The target is adenylate kinase from Cardinium.

Target sequence: MLNIILVGPPGSGKGTQAERMIQKYGFISIALGALLRQQIAENGANKSRIEAYINNGQLVPDDISFQIIRELIETKPSDESLLLDGFPRTIVQATFLDNCLVSYHAKIDGVILLDVPNVHLLKRLRERATIEARPDDQDDDKIKARMHIYQQKTLPMLNYYQHQNKLYRVDGTQAIDEVTKAIETIIDRLKL

Starting nanobody, numbered sequentially rather than by an antibody scheme: QVQLQESGGGLVQAGGSLRLSCAAAGRLSSFARVGWFRQAPGKEREFVGTMTWNGGSTYYADSVKGRFIISRDNAKNTVYLQMNSLKPEDTAVYYCAATRTYDSKEDSYSYWGQGTQVTVSS

A model of the two together, with the target as the first chain:
């Protein structure tokens, strides 16, 4: 059993790598964005609140996120591996996650960061805008908001796990297959 | 490698009921969702309904909502589709599918059964 957090800024290729990890290692995926969209599609009690935050590129309130994550962890068999994507994104969320897992004799075994310097992210964003006929102002504002959240909240959260010796940095500027190989090396060592 | 096998299909008159079963060789509790899809002749496969592994969250297509009920028996490692008030439009091959993601979209489902035929006569 391995419980892994996958972290990366917008445009880092995180989604592609998550799909490959699930396929190869059989992780149960906890992707907060997909869970929130599913709550909207199912007309959940928090639909309007969730839509307001997601549409503005903002983090949903912790009460919503914690309820969803706790329920999933409580129902997971103890021998199944988790891949967390999009949660935690803050120190408060990371502390909650660790405390929740301890109650089930589990822990985070590793945090894998797809490390892409800001200059590369800006280059990728400008190249996408050039390929599209005209950039949408609201798309740009949402991208900026996500990057701001990443820098202000998620980078400090990574230090929380670094002090636990759980942080593994992967050069996210490599080709997709090379990034995959680096991730597989980390997971395979953690399974020992 | 998980193998899924549907059973319980057959011929039924309109207004009748059938219960489909989906048995798995591996543990269904290893998945985020188990769902049902169907494909009528000459049509694309369509979503019917889905259930989380804890059995607490179900979601149905509008065309079957209120008539179809997904349930599971953890001891038998089996998911059921109870189909009530059947209509000729429900005639299709029904597929059980499983995913390790919480997305209910068809392309997120990686494990599929072979299907069972349901025919509803008028």
């Amino acid at each position: 059993m391995l419980n892994i957090i996958l972290v990366g800024p917008p445009g880092s290729g995180k989604g592609t790598q998550a799909e490959r990890m699930i396929q190869k290692y059989g992780f149960i995926s906890i992707a907060l964005g997909a869970l929130l969209r599913q709550q909207i599609a199912e007309n959940g009690a928090n639909k309007s609140r969730i839509e307001a935050y997601i549409n503005n590129g903002q983090l949903v309130p912790d009460d919503i996120s914690f309820q969803i994550i706790r329920e999933l962890i409580e129902t997971k068999p103890s021998d199944e591996s988790l891949l967390l994507d999009g949660f935690p994104r803050t120190i408060v969320q990371a502390t909650f996650l660790d405390n929740c897992l301890v109650s089930y004799h589990a822990k985070i075994d590793g945090v894998i960061l797809l490390d892409v310097p800001n200059v590369h992210l800006l280059k990728r964003l400008r190249e996408r805008a050039t390929i599209e006929a005209r950039p949408d102002d609201q798309d740009d504002d949402k991208i900026k908001a996500r990057m701001h959240i990443y820098q202000q909240k998620t980078l400090p959260m990574l230090n929380y796990y670094q002090h636990q010796n759980k942080l593994y940095r992967v050069d996210g500027t490599q080709a997709i297959d090379e990034v995959t190989k680096a991730i597989e090396t980390i997971i395979d060592r953690l399974k020992l | 490698q998980v193998q899924l096998q549907e059973s319980g299909g057959g011929l039924v008159q309109a207004g009748g009921s059938l219960r489909l079963s989906c048995a798995a060789a591996g543990r269904l509790s290893s998945f985020a969702r188990v769902g049902w899809f169907r494909q009528a002749p000459g049509k694309e496969r369509e979503f019917v309904g889905t259930m989380t592994w804890n059995g607490g969250s179900t979601y149905y297509a509008d065309s079957v909502k209120g008539r179809f009920i997904i349930s599971r028996d953890n001891a038998k490692n089996t998911v059921y589709l109870q189909m009530n008030s059947l209509k000729p439009e429900d005639t299709a091959v029904y597929y059980c599918a499983a995913t390790r993601t919480y997305d209910s979209k068809e392309d997120s489902y990686s494990y599929w059964g072979q299907g069972t035929q349901v025919t509803v006569s008028s």

All structures and binding effects described here are predicted by computation, not measured in a laboratory.

Carrying Y59R, the binder is predicted to attach to the target less firmly. In the starting design, our first template, Tyr59 of CDR2 packs against the target's Glu42. An arginine might seem a natural partner for that acid, but the candidate cannot be placed reliably on the target, so there are no new contacts to interpret. We keep the tyrosine.

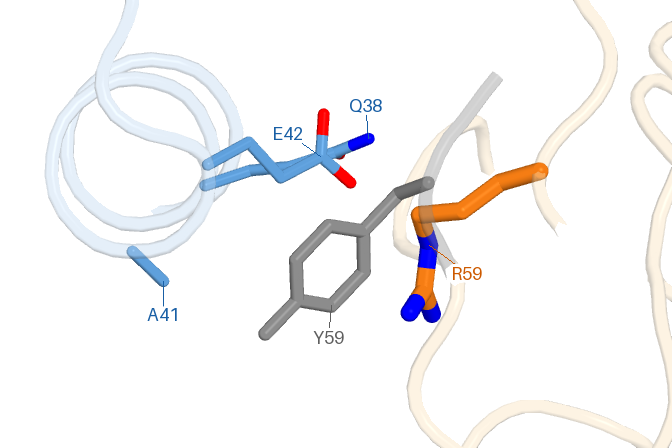
Y59R near the target's Gln38, Ala41 and Glu42, with the old side chain in gray, the new one in orange and target residues in blue. Throughout, dashed lines are the polar contacts of just the one model drawn; the text goes by what most predictions agree on, which may be fewer bonds.

The Y102F variant is a keeper, predicted to bind far better. Tyr102, in CDR3, lies against the target's Leu35 and Leu72. Phenylalanine retains both and also reaches Ile28 and Ile30, while the binder's Trp53 gains contact with Ile28 and its Asp103 with Ala34. A hydroxyl is costly to bury without a hydrogen-bond partner, so removing it probably lets the ring settle among these hydrophobic side chains. This candidate becomes the template.

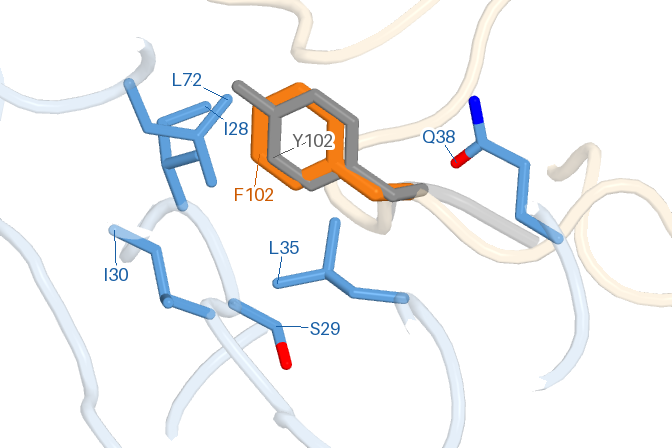
Y102F with the target's Ile28, Ile30, Leu35 and Leu72.

The Y59R/R100Y change is expected to hurt binding badly. In the template, Tyr59 packs on the target's Glu42 and hydrogen-bonds to the backbone of Ala41. Arg100, in CDR3, rests on the target's Ile22 and Gly26 and hydrogen-bonds to the backbone at Gly26 and Ser29. The candidate has no dependable pose. Since Y59R was already unfavorable alone, we cannot tell how much R100Y adds, and neither mutation is kept.

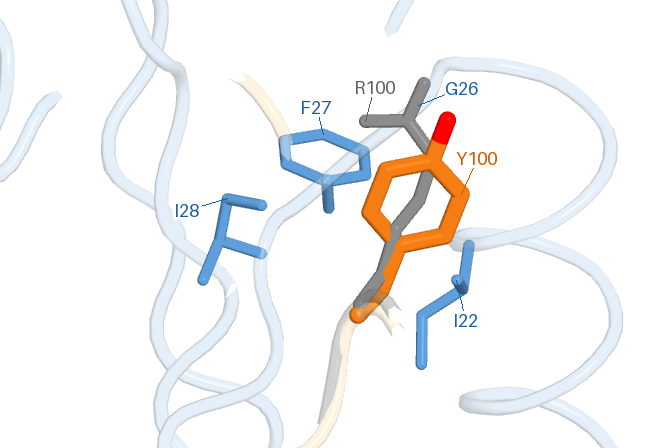
R100Y, laid onto the template's pose, near the target's Ile22, Gly26, Phe27 and Ile28.

Carrying F31Y/F102Y, the binder is predicted to attach much less firmly. Phe31, in CDR1, only grazes the target's Ile28, whereas Phe102 is surrounded by Ile28, Ile30, Leu35 and Leu72. With a hydroxyl on each ring, the model finds no convincing placement. Undoing the earlier gain at position 102 is a plausible cause, but this pair does not isolate it. The template stands.

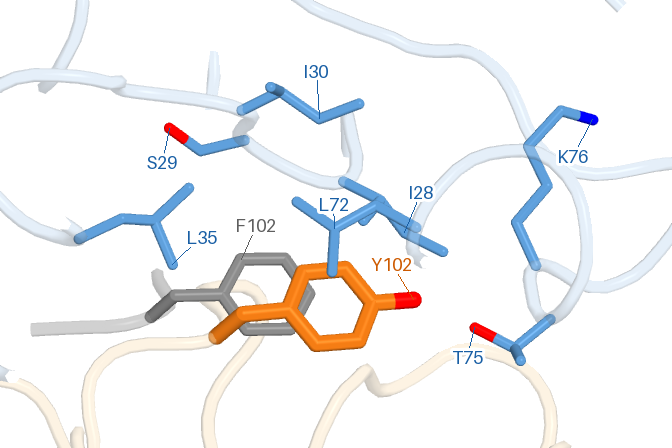
F102Y among the target's Ile28, Ile30, Leu35, Leu72 and Thr75.

The S104K variant is one to drop, with far worse predicted binding. Ser104, in CDR3, sits at the fringe of the target's Gln38, Ala41 and Glu42. Lysine could in principle reach Glu42, an acid that the binder's Arg33 pairs with in the starting design. The candidate's position on the target is too uncertain, however, for contacts to explain the loss.

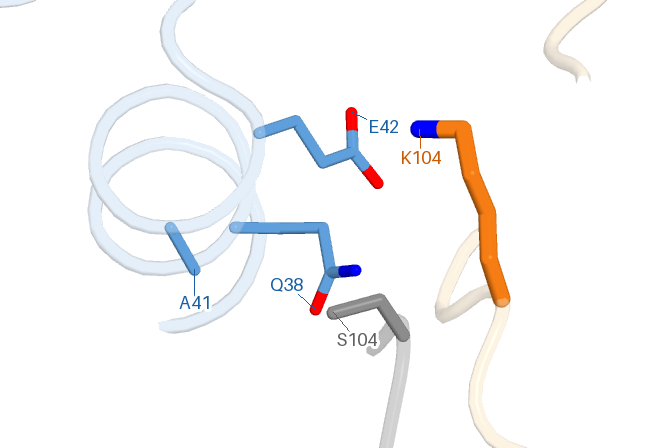
S104K near the target's Gln38, Ala41 and Glu42.

The T101Q change hurts predicted binding. Thr101, in CDR3, packs against the target's Ser29, while the glutamine makes no lasting contact with the target. It appears to give up a small packing interaction without finding a partner for its amide. Threonine stays in the template.

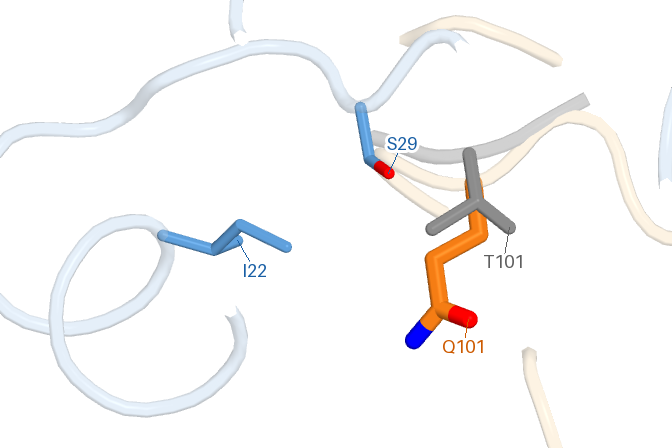
T101Q beside the target's Ile22 and Ser29.

Carrying R27K, the binder is expected to attach with about equal firmness. Arg27, in CDR1, forms a salt bridge with Asp79 in a target loop, and lysine forms the same bridge. Either positive side chain seems adequate here. With nothing gained, the template keeps arginine.

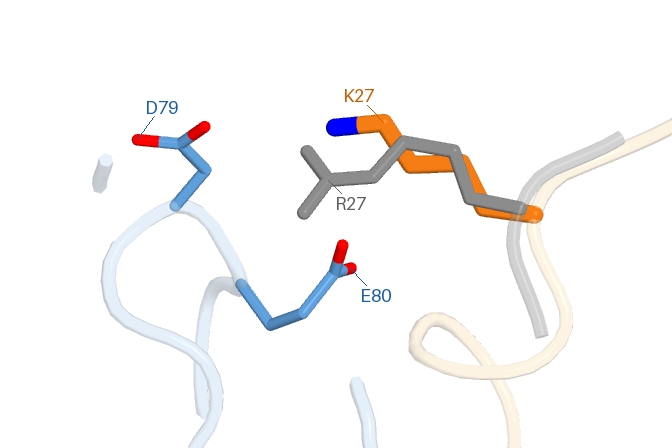
R27K near the target's Asp79 and Glu80.

The T52N variant is predicted to bind better, and we keep it. Thr52, in CDR2, has no stable contact with the target, whereas asparagine hydrogen-bonds to Gln38 on a target helix. Amides pair well because each can both donate and accept hydrogen bonds. Elsewhere, the binder's Arg27 loses its bridge to Asp79, Asn54 its hydrogen bond to Thr75, and Asp103 its packing on Ala34. The new bond may contribute, but it is only part of a wider adjustment.

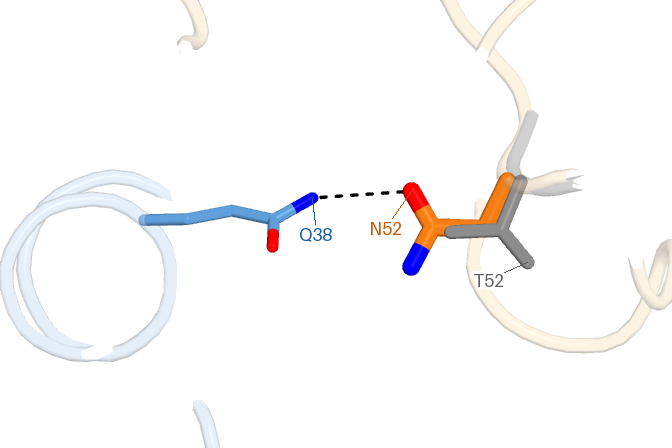
T52N with the target's Gln38.

The T101K change helps binding in the prediction. In the current template, Thr101 only brushes the target's Ser29. Lysine packs along Ile22 and Ser29 and ends in a salt bridge with the target's Glu19, and the binder's Phe102 picks up packing on Ile30. Compare this with glutamine at the same position: length alone does not seem sufficient, and the likely advantage is a hydrocarbon stem tipped with a charge that meets an acid. Lys101 joins the template.

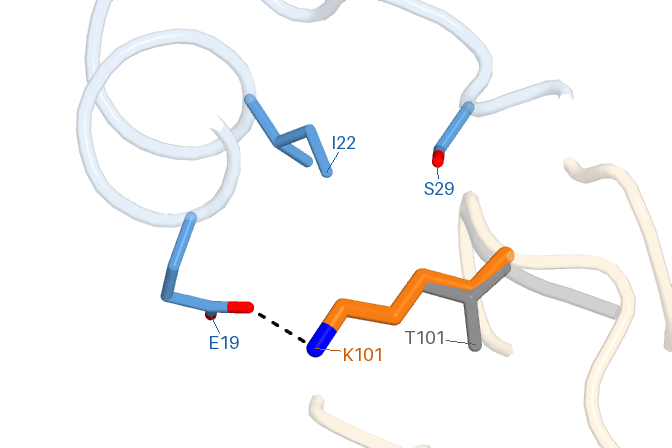
T101K with the target's Glu19, Ile22 and Ser29.

Carrying S104K on this updated template, the binder is predicted to attach far less firmly. Ser104 now packs on the target's Gln38. The lysine lies against Ala41 instead and makes no salt bridge, while the binder's Arg33 loses its own packing on Gln38. One reading is that two long, positive side chains crowd and repel each other over the same stretch of helix. We discard the candidate.

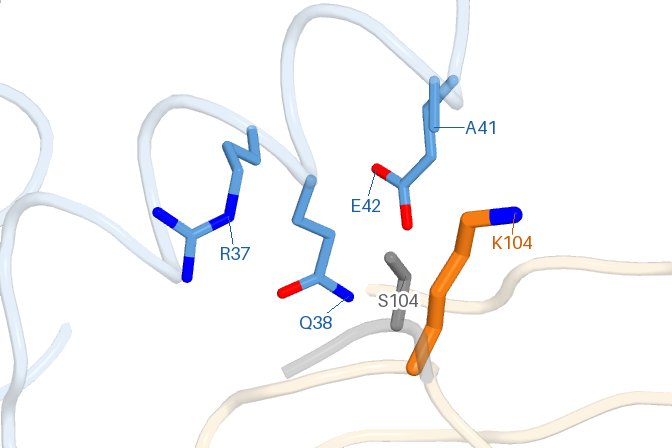
S104K near the target's Arg37, Gln38, Ala41 and Glu42.

The N54S variant brings no real gain or loss in predicted binding. Asn54, in CDR2, packs on and hydrogen-bonds to the target's Thr75. Serine keeps the packing and bonds to the backbone of Thr75 and Lys76, but the binder's neighboring Trp53 loses its contacts with Ile28 and Leu72 and a hydrogen bond to Thr75. The gains and losses may roughly cancel. Asparagine remains.

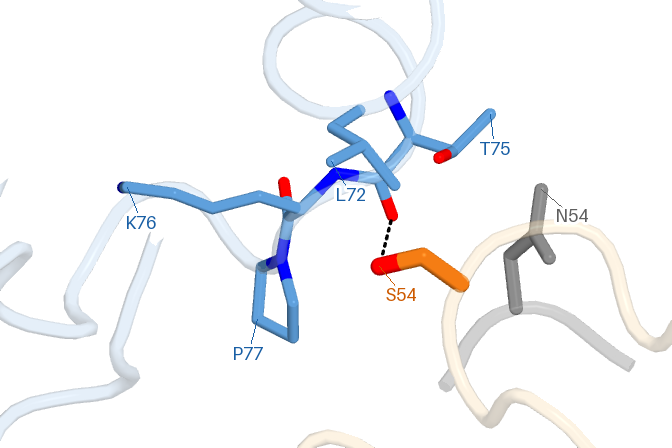
N54S with the target's Leu72, Thr75, Lys76 and Pro77.

The R33Y change is predicted to hurt binding severely. Arg33, in CDR1, packs on the target's Gln38 and forms a salt bridge with Glu42. Tyrosine makes only glancing contact with Gln38 and has no positive charge to offer. Leaving Glu42 without its charged partner is the likely cost, and the template is unchanged.

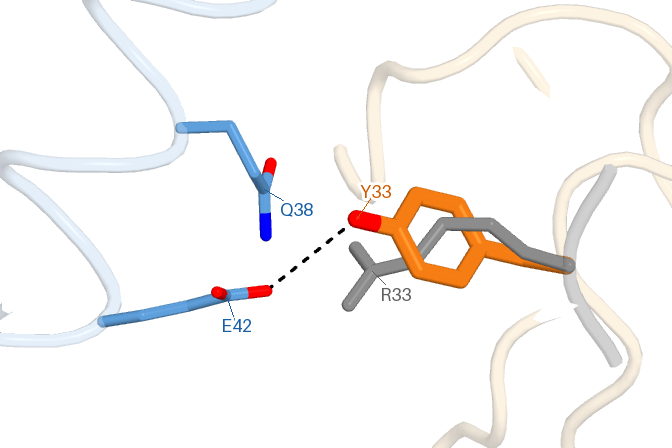
R33Y near the target's Gln38 and Glu42.

Carrying R33Y/S104K, the binder is predicted to attach more firmly. Tyr33 again hardly meets the target's Gln38, but Lys104 now takes over the salt bridge to Glu42, packs on Gln38 as the serine did, and adds a backbone hydrogen bond to it. The binder's Ser29 gains a hydrogen bond to Glu80, and Phe102 a backbone bond to the target's Ser29. The binder's Asn54 and Tyr59 lose their packing on Thr75 and Glu42, respectively.

Notice that each mutation alone was strongly unfavorable on this same template. We can infer that this helix accommodates one positive partner: R33Y alone leaves none, S104K alone supplies a competitor, and together they hand the job from CDR1 to CDR3. Both enter the template.

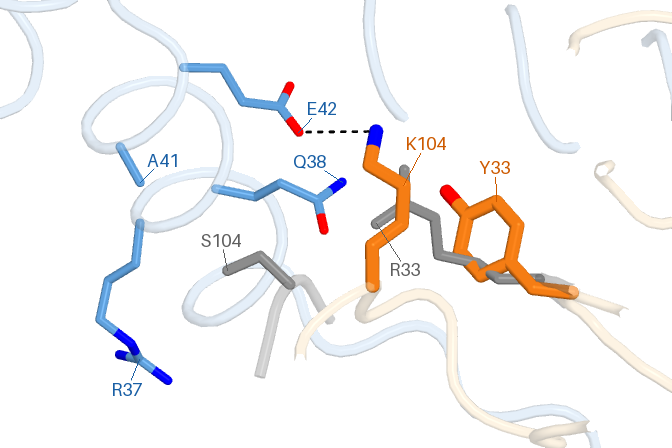
R33Y/S104K with the target's Arg37, Gln38, Ala41 and Glu42.

The W53Q variant is a drop, expected to bind far worse. Trp53, in CDR2, spreads across the target's Ile28, Leu72, Thr75, Lys76, Pro77 and Leu82, and hydrogen-bonds to Thr75. Glutamine retains only the packing on Pro77, and the binder's Ser29 loses its bond to Glu80. A slim polar side chain apparently cannot replace the broad indole ring on this largely nonpolar surface.

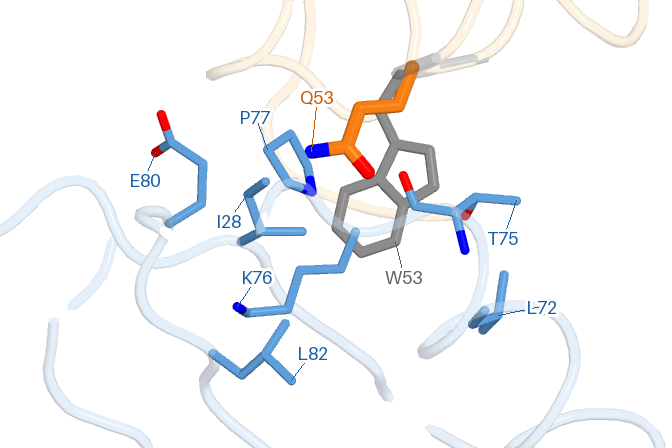
W53Q with the target's Ile28, Leu72, Thr75, Lys76, Pro77 and Leu82.

The F102Y change, made alone, hurts predicted binding. Tyrosine preserves the phenylalanine's packing on the target's Ile28, Ile30 and Leu72 and its backbone bond to Ser29, but trades Leu35 for Lys76. The binder's Arg100 gains packing on Ile28 and a salt bridge to Glu80, while its Ser29 lets go of Pro77 and Glu80 and Trp53 leaves Ile28. The hydroxyl seems to shift the ring within its hydrophobic site, unsettling its neighbors. Phenylalanine stays.

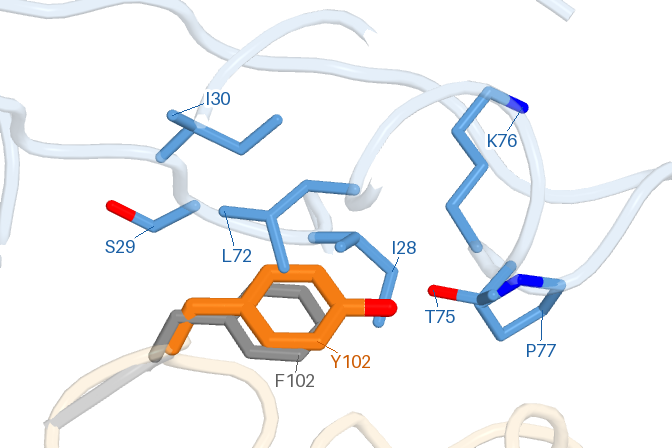
F102Y with the target's Ile28, Ile30, Leu72 and Lys76.

Carrying S29A, the binder is expected to attach less firmly. The binder's Ser29, in CDR1, packs on the target's Pro77 and hydrogen-bonds to Glu80. Alanine lacks the hydroxyl and scarcely reaches Pro77. The binder's Ser30, Asn52 and Asn54 find new contacts with Glu80, Thr75 and Pro77, respectively, but Trp53 loses packing on Ile28 and Thr75 and a hydrogen bond to Thr75. Here a hydroxyl has a partner and probably helps hold the loops in place, so we retain it.

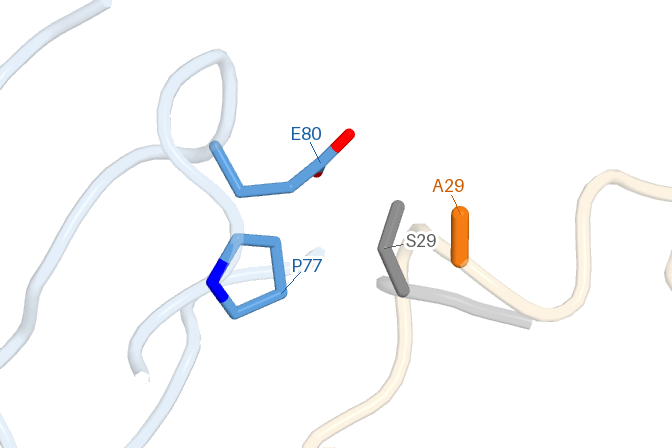
S29A beside the target's Pro77 and Glu80.

The N54Y variant is predicted to bind far worse and is dropped. In this template, Asn54 is only just in touch with the target's Thr75. Tyrosine packs on Ile28, Thr75, Lys76 and Pro77, all of which Trp53 covers in the template. Trp53 then loses Ile28, and the binder's Ser29 loses Pro77 and Glu80. The larger ring seems to make its contacts at the expense of better-placed neighbors.

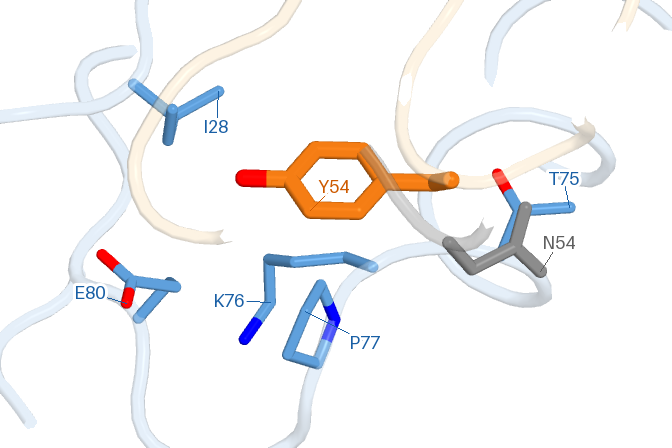
N54Y with the target's Ile28, Thr75, Lys76, Pro77 and Glu80.

The best design overall carries R33Y/T52N/T101K/Y102F/S104K. It is predicted to bind far better than the starting nanobody, and its interface is modelled with confidence.

Final sequence: QVQLQESGGGLVQAGGSLRLSCAAAGRLSSFAYVGWFRQAPGKEREFVGTMNWNGGSTYYADSVKGRFIISRDNAKNTVYLQMNSLKPEDTAVYYCAATRKFDKKEDSYSYWGQGTQVTVSS

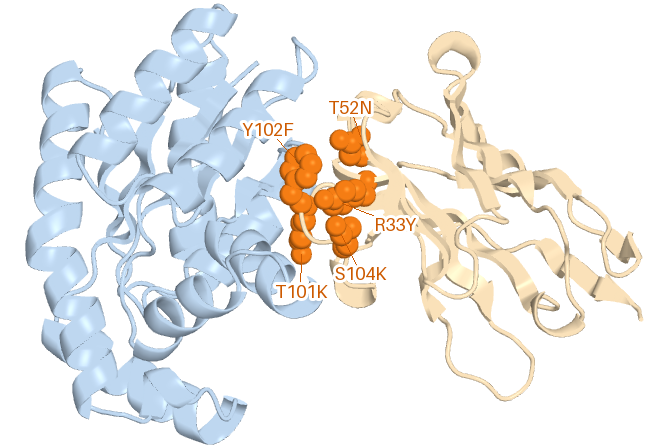
The final complex, with the target in pale blue, the binder in pale orange and the side chains that differ from the start as orange spheres.

What does this target want from a binder? The predictions favor aromatic side chains on its hydrophobic center. Phenylalanine at binder position 102 covers the target's Ile28, Ile30, Leu35 and Leu72, and tryptophan at 53 extends that cover toward Thr75, Pro77 and Leu82. Beside them, Arg100 lies on the target's Ile22 and Gly26, and the main chain at binder positions 100 and 102 hydrogen-bonds to the target's strand at Ser29.

Around that center, the predictions favor well-placed partners for the target's acids. Lys101 meets Glu19, and Lys104 meets Glu42, provided Arg33 gives way, here to tyrosine. The binder's Arg27 and Ser29 both engage Glu80 in the final design, and lysine served about as well at 27 when tested. Asparagine is preferred to threonine at 52, although its bond to Gln38 is not among the final contacts, and a small polar residue suits 54.

The same predictions argue against a hydroxyl on the ring at 102, glutamine at 53 or 101, alanine at 29, a bulky ring at 54 and arginine at 59. They also favor choosing positions 33 and 104 together, so that one of them, but not both, offers a positive charge to the target's Glu42.